Researcher: The target is an Actinomycetes ribonuclease H family protein, possibly one domain of it: MIIVSTDGSCLRNPGGAIGWAWVNHHGPSASGGAGTGTNQIAELRAVLEAILAHPGSEPLLIESDSQYAIKCASEWISGWRRNGWRTSTGGAVRNVEIIKQIDRAINTRPGPVRFRWVRGHVGNYFNEQADT

The starting antibody Fv, numbered sequentially along each chain, is: VH: EVKLEESGGGLVQPGGSMKLSCVASGFDLDDYSVNWVRQSPEKGLEWVAEILVDDDEDVTYYAESVKGRFTISSDKSKRSVYLQMNNLRAEDTGIYFCSLSIFEKGYWGQGTLVTVSS VL: QAVVTQESALTTSPGETVTLTCRSSTGAVADGHYPNWVQEKPDHLFTGLIGGTNIRAPGVPARFSGSLIGDKAALTITGAQTDDEAIYFCALNIDIRRVFGGGTKLTVL

Predicted complex (target, then binder):
Amino acid sequence: MIIVSTDGSCLRNPGGAIGWAWVNHHGPSASGGAGTGTNQIAELRAVLEAILAHPGSEPLLIESDSQYAIKCASEWISGWRRNGWRTSTGGAVRNVEIIKQIDRAINTRPGPVRFRWVRGHVGNYFNEQADT
Amino acid sequence: EVKLEESGGGLVQPGGSMKLSCVASGFDLDDYSVNWVRQSPEKGLEWVAEILVDDDEDVTYYAESVKGRFTISSDKSKRSVYLQMNNLRAEDTGIYFCSLSIFEKGYWGQGTLVTVSS
Amino acid sequence: QAVVTQESALTTSPGETVTLTCRSSTGAVADGHYPNWVQEKPDHLFTGLIGGTNIRAPGVPARFSGSLIGDKAALTITGAQTDDEAIYFCALNIDIRRVFGGGTKLTVL
């Protein structure tokens, strides 16, 4: 099983520059910027980048300290896909374009992708590495 | 110690309004998901609404049966989640619980009774 | 109008293995329905047990396990104890809604 910790941040949230990072627990890591946005977009981007960087059939476990990112990518995504990417009020899902990219990345990956929420900075060395 | 406590229930006439509160102890609400769930003899457990409290913008969802009548909100400074219930109907009668996502041990409160008398 | 169906009642004995099931009217239950299991004890004492099919909440005893069996979600109690006597609810995410089953009353002896 491949375990990857993710983190995203936004300078002067909202509207500032966003950054993302992921750390594979067995060594590889990456980070980058992605224009301007919000903390939510940055966290989702970190998840997307982690999935795309770990293709293959081995089970992938993504860790994040963002319940928003975890719920978007796991608990809510299939319901949104089946409901035409609309909320309960009928409007478009917030941040839908990046969420669709995550959905596509999960469903085109040969191996399963699973998610685990972790508390930020406390008791999780690998998630703290992603923060840097 | 994580705890949730509901309040604000009581007796109300059809068409009336009521506001429920859920107070969290032992943690800050930021980056937490809180659900309202109600229990009645006729329908059993029924999910009502969810709020994910977030730095950017809270994310809210509603059951179809309450959409447009109920509003879920939070006040981080008071560690509270609220359910504003308007245009109440007899079928809204039940015990209302707030609960955390399963990731945090699946904590539930003790419930507050709402009775909508016809 | 999705309906989630559970056994209304099951009886077991201390030390036995019992499996509760959760079926959807919309078709086979999969990981994407995010099956959750919740225990209710007297005086409306609710405790979340399992989320995301098989993820045990922190502090939940290892004798509780979740799985998919055939077209259903399942909660298995391996080595039931007398204090496991309770009502067990499953919930499935169907579209953008969480739908609860009617609950299974588990009697232990």

Modeller: All structures and binding effects here are computed and would need experimental confirmation.

Researcher: Is the target predicted to be bound less tightly after VL I96F?

Modeller: Yes, less tightly. In CDR-L3, VL I96 rests against target G79, W80, T87 and S88. With phenylalanine, no reliable binding pose emerges. The ring may be too bulky there.

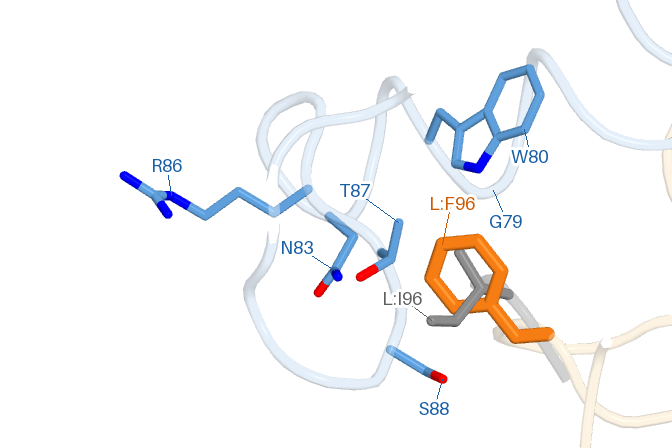
VL I96F near target G79, W80, T87 and S88, with the old side chain gray, the new one orange and target residues blue. Each close-up shows one of several predicted models, with close polar atoms joined by dashes; the text counts only contacts that most of the models share.

Researcher: In which direction does VL N54D+I96N push predicted binding?

Modeller: Nowhere much, so the template stays. VL 54, in CDR-L2, goes from grazing target R114 to forming a salt bridge with it. VL N96 sits against target W76 and G79, giving up W80, T87 and S88. Other contacts shift too, with VH F103 leaving target W117, so gains and losses may cancel.

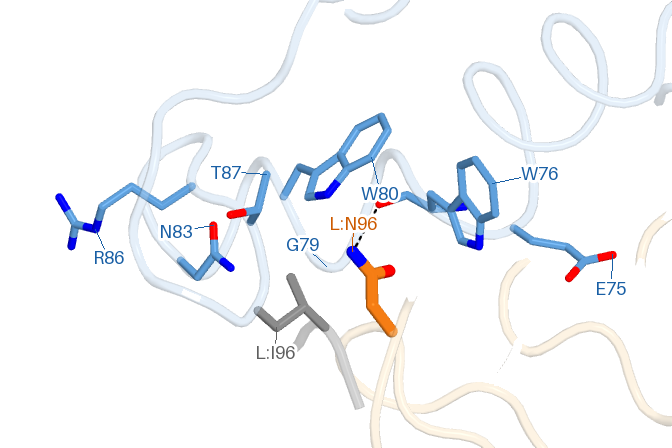
VL I96N near target W76, G79 and W80.

Researcher: Say what VH D54S does to the modelled interaction.

Modeller: It tightens it, and this candidate becomes the template. In CDR-H2, serine keeps the aspartate's hydrogen bond to target Q40, with less packing. VH S101 gains a hydrogen bond to target K71, and VH Y32 and D56 reach target W117 and T38, while VL I96 loses target T87 and S88. Removing one charge from a very acidic loop may let it settle better.

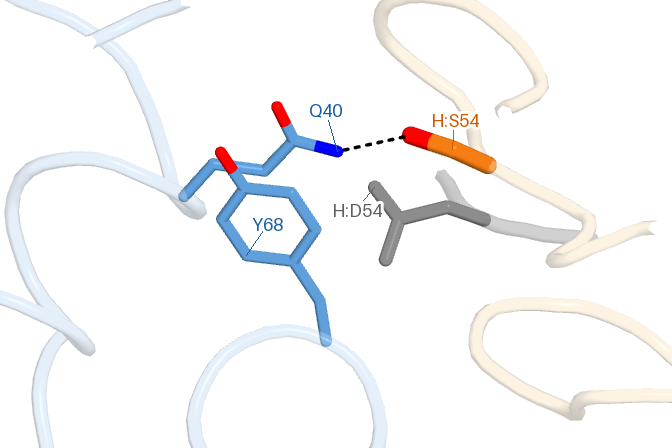
VH D54S near target Q40 and Y68.

Researcher: Is VH F103D expected to increase affinity?

Modeller: No, a decrease is expected. In the template, this CDR-H3 ring lies against target Q67, I70, K71 and W117. Aspartate only brushes W117, and neighbouring VH E104 loses its salt bridge to target R119. A short, charged side chain seems a poor cover for this largely nonpolar patch.

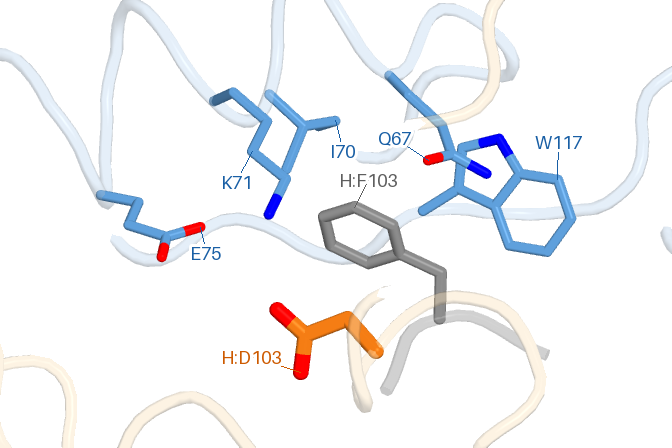
VH F103D near target Q67, I70, K71 and W117.

Researcher: Would VH D56E with VL R98K be a step backward?

Modeller: No, a predicted step forward, and both enter the template. VH E56, in CDR-H2, still touches target T38 and Q40 but drops the hydrogen bond to N13. VL K98, in CDR-L3, keeps arginine's salt bridge to target E75 and its proximity to the like-charged K71. The gains lie elsewhere: VL D31 and N54 meet target R114, and the VL G32 backbone hydrogen-bonds to target S78. Neither change can be credited alone.

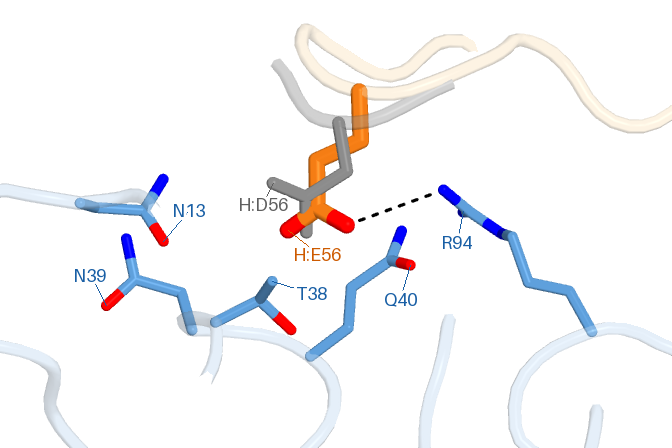
VH D56E near target N13, T38 and Q40.

Researcher: Does VH S33G loosen the predicted hold on the target?

Modeller: Yes, greatly. VH S33, in CDR-H1, hydrogen-bonds to target K71 and, through its backbone, to target Q67. With glycine, the complex has no dependable pose. Losing the hydroxyl and making the backbone more flexible could both unsettle the loop.

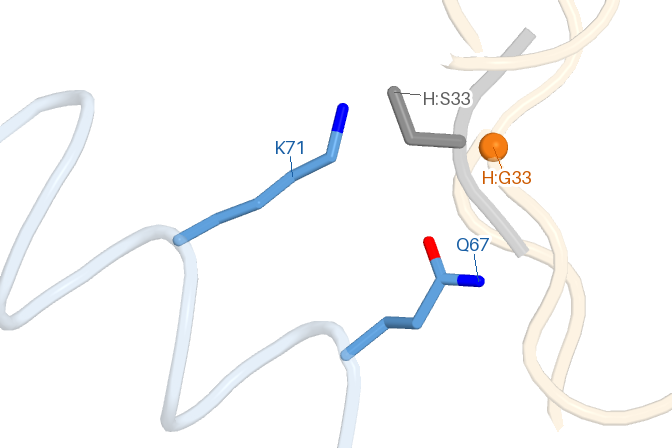
VH S33G near target Q67 and K71.

Researcher: Which way does VH E57I with VL Y34D+I96L move computed binding?

Modeller: Sharply downward. In the template, VH E57 in CDR-H2 skims target R94, VL Y34 in CDR-L1 lies on target S74 and E75, and VL I96 meets target W76, G79 and W80. The candidate has no trustworthy pose to compare. Swapping a ring for an acid beside target E75 could be repulsive, but the three effects cannot be separated.

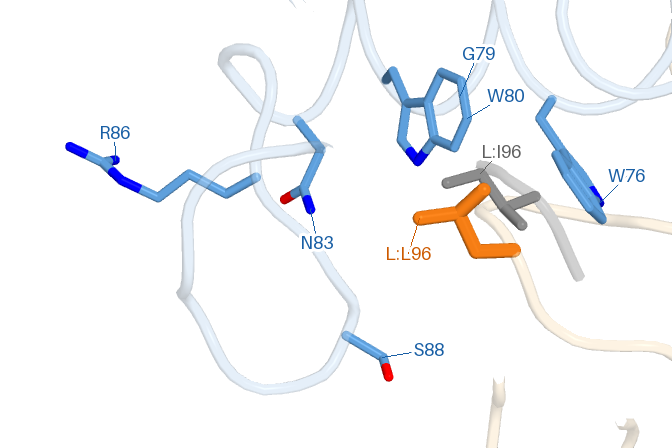
VL I96L near target W76, G79 and W80.

Researcher: What does VH I102L+E104D with VL I96N do to the predicted interaction?

Modeller: It tightens it, and all three are carried forward. In CDR-H3, VH 102 makes no lasting target contact either way, while VH D104 keeps the salt bridge to target R119 but leaves W117. VL N96 stays against target G79 and trades packing on W76 and W80 for a hydrogen bond to the W76 backbone. An amide plausibly suits that exposed backbone, though the same change was part of a neutral pair earlier and is never tested alone.

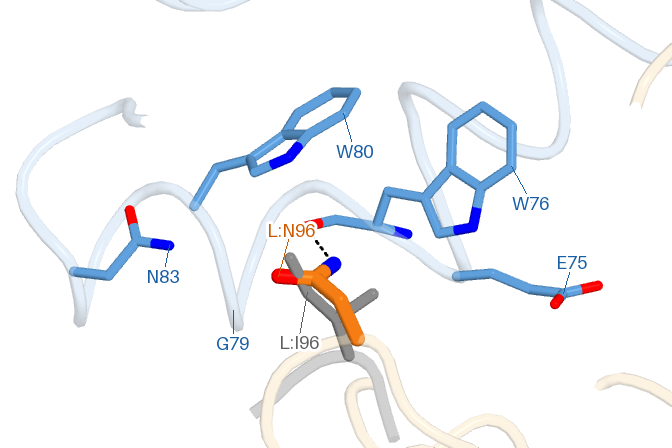
VL I96N near target W76, G79 and W80.

Researcher: Should we expect higher affinity from VH Y32D+L52F+D104P?

Modeller: No, a large decrease is expected. VH Y32, in CDR-H1, covers target Q67 and W117, whereas aspartate hardly reaches Q67. VH F52, in CDR-H2, retains leucine's contacts with target Q67, Y68, K71 and W76. VH P104 touches target Q67 and W117 but forfeits the R119 salt bridge. Hydrogen bonds from VH S33 and S54 also vanish, so the damage looks widespread, with no single cause established.

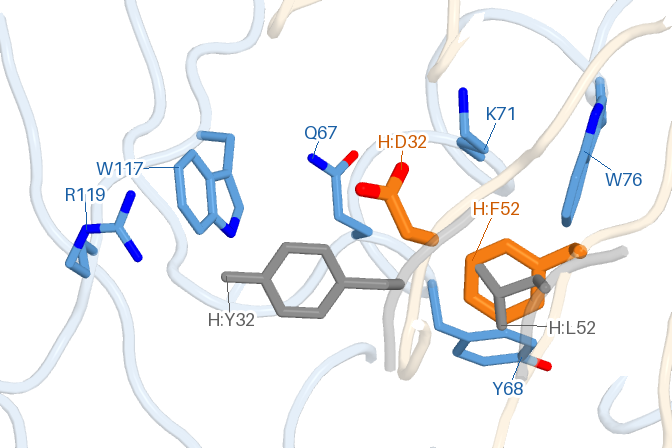
VH L52F and Y32D near target Q67, Y68, K71, W76 and W117.

Researcher: Would VL Y34W+N96T set the binder back?

Modeller: Yes, predicted binding worsens. VL W34 meets target S74 and E75 just as tyrosine does. VL T96 keeps target G79 but loses the hydrogen bond to the W76 backbone. That loss may matter, although the larger ring could also contribute.

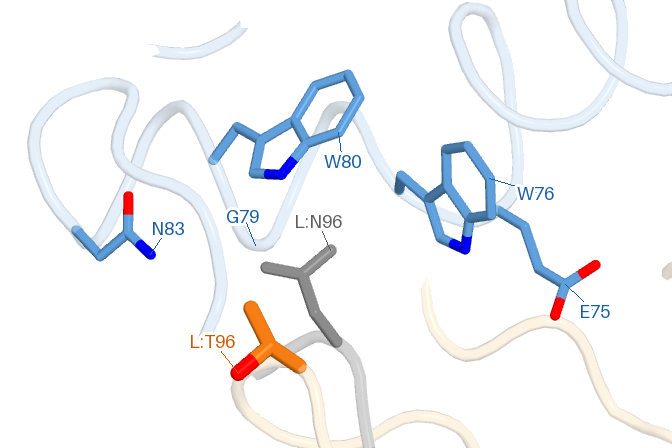
VL N96T near target W76 and G79.

Researcher: Is the modelled grip weaker after VH L52P with VL D31R?

Modeller: Yes, far weaker, and no convincing pose remains. VH L52 normally nestles among target Q67, Y68, K71 and W76, and VL D31, in CDR-L1, forms a salt bridge with target R114. Proline could distort CDR-H2, while arginine would face another positive charge. Either might be responsible.

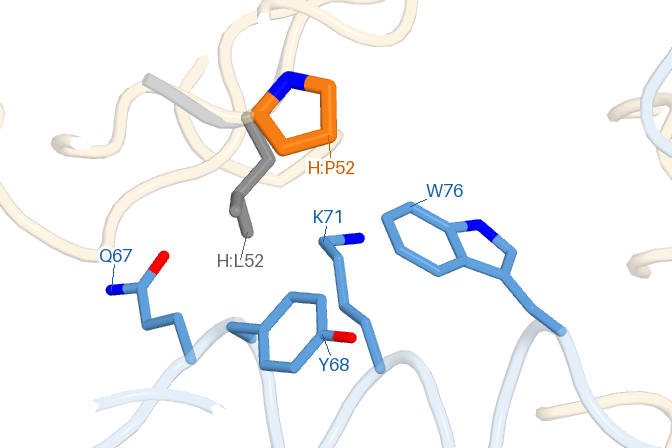
VH L52P laid onto the template's pose, near target Q67, Y68, K71 and W76.

Researcher: In which direction does VH L52P+E57L push predicted binding?

Modeller: Steeply downward, again without a credible pose. Besides replacing the well-packed VH L52, it removes the salt bridge that VH E57 now makes with target R94. Proline features in both of these poor candidates, which casts suspicion on it without isolating it.

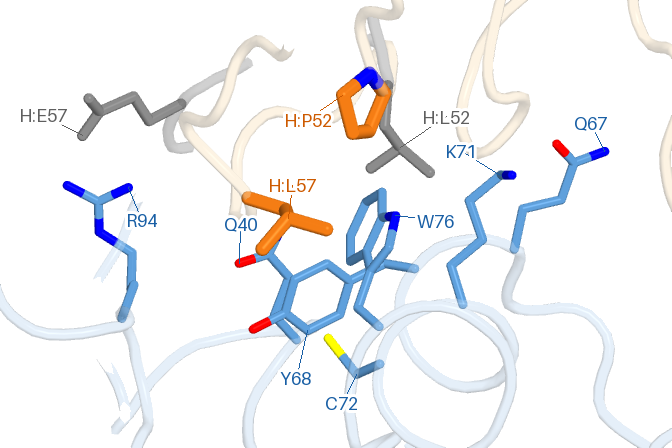
VH E57L and L52P laid onto the template's pose, near target Y68, W76 and R94.

Researcher: Say what VH E50S does to the computed interaction.

Modeller: It loosens it greatly. VH E50, in CDR-H2, forms a salt bridge with target K71, while serine makes no persistent target contact. That pairing apparently far outweighs any repulsion between the glutamate and nearby target E75.

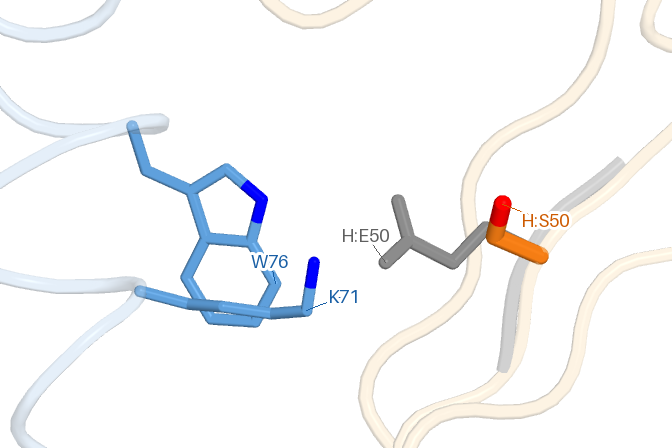
VH E50S near target K71 and W76.

Researcher: Is VL D31Y expected to raise affinity?

Modeller: No, it is expected to fall. Tyrosine still leans on target R114 but cannot form the salt bridge, and VL N54 loses its contact with that arginine. The negative charge seems to matter more than contact alone.

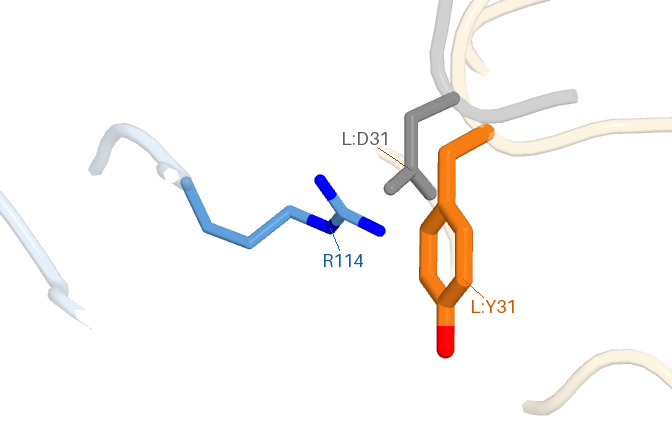
VL D31Y near target R114.

Researcher: Which design is best overall?

Modeller: The template carrying VH D54S+D56E+I102L+E104D and VL I96N+R98K. It is predicted to bind far better than the start, with a confidently modelled interface: VH: EVKLEESGGGLVQPGGSMKLSCVASGFDLDDYSVNWVRQSPEKGLEWVAEILVSDEEDVTYYAESVKGRFTISSDKSKRSVYLQMNNLRAEDTGIYFCSLSLFDKGYWGQGTLVTVSS VL: QAVVTQESALTTSPGETVTLTCRSSTGAVADGHYPNWVQEKPDHLFTGLIGGTNIRAPGVPARFSGSLIGDKAALTITGAQTDDEAIYFCALNIDNRKVFGGGTKLTVL

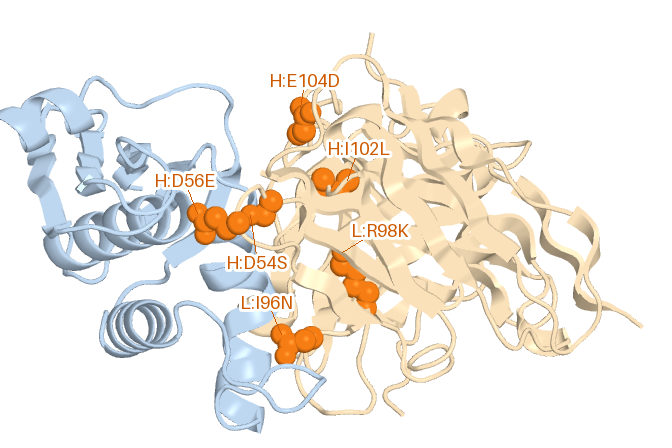
The final complex, with the target pale blue, the binder pale orange and side chains that differ from the start as orange spheres.

Researcher: What does this target want from a binder?

Modeller: The predictions favor acids facing its positive side chains. The clearest cases are VH E50 against target K71 and VL D31 against target R114. VH E57, VH D104 and VL D95 likewise pair with target R94, R119 and R82, though none is tested alone.

They also favor nonpolar cover, with VH F103 and Y32 on target W117 and VH L52 between target Y68 and W76, and small hydrogen-bonding residues: VH S33 at target Q67, neutral VH S54 at target Q40 and, less certainly, VL N96 at the target W76 backbone.

They argue against removing the acid at VH 50 or VL 31, and against glycine at VH 33, aspartate at VH 103 and phenylalanine at VL 96. Proline at VH 52 and acids replacing VH Y32 or VL Y34 also look risky, although those appear only alongside other changes.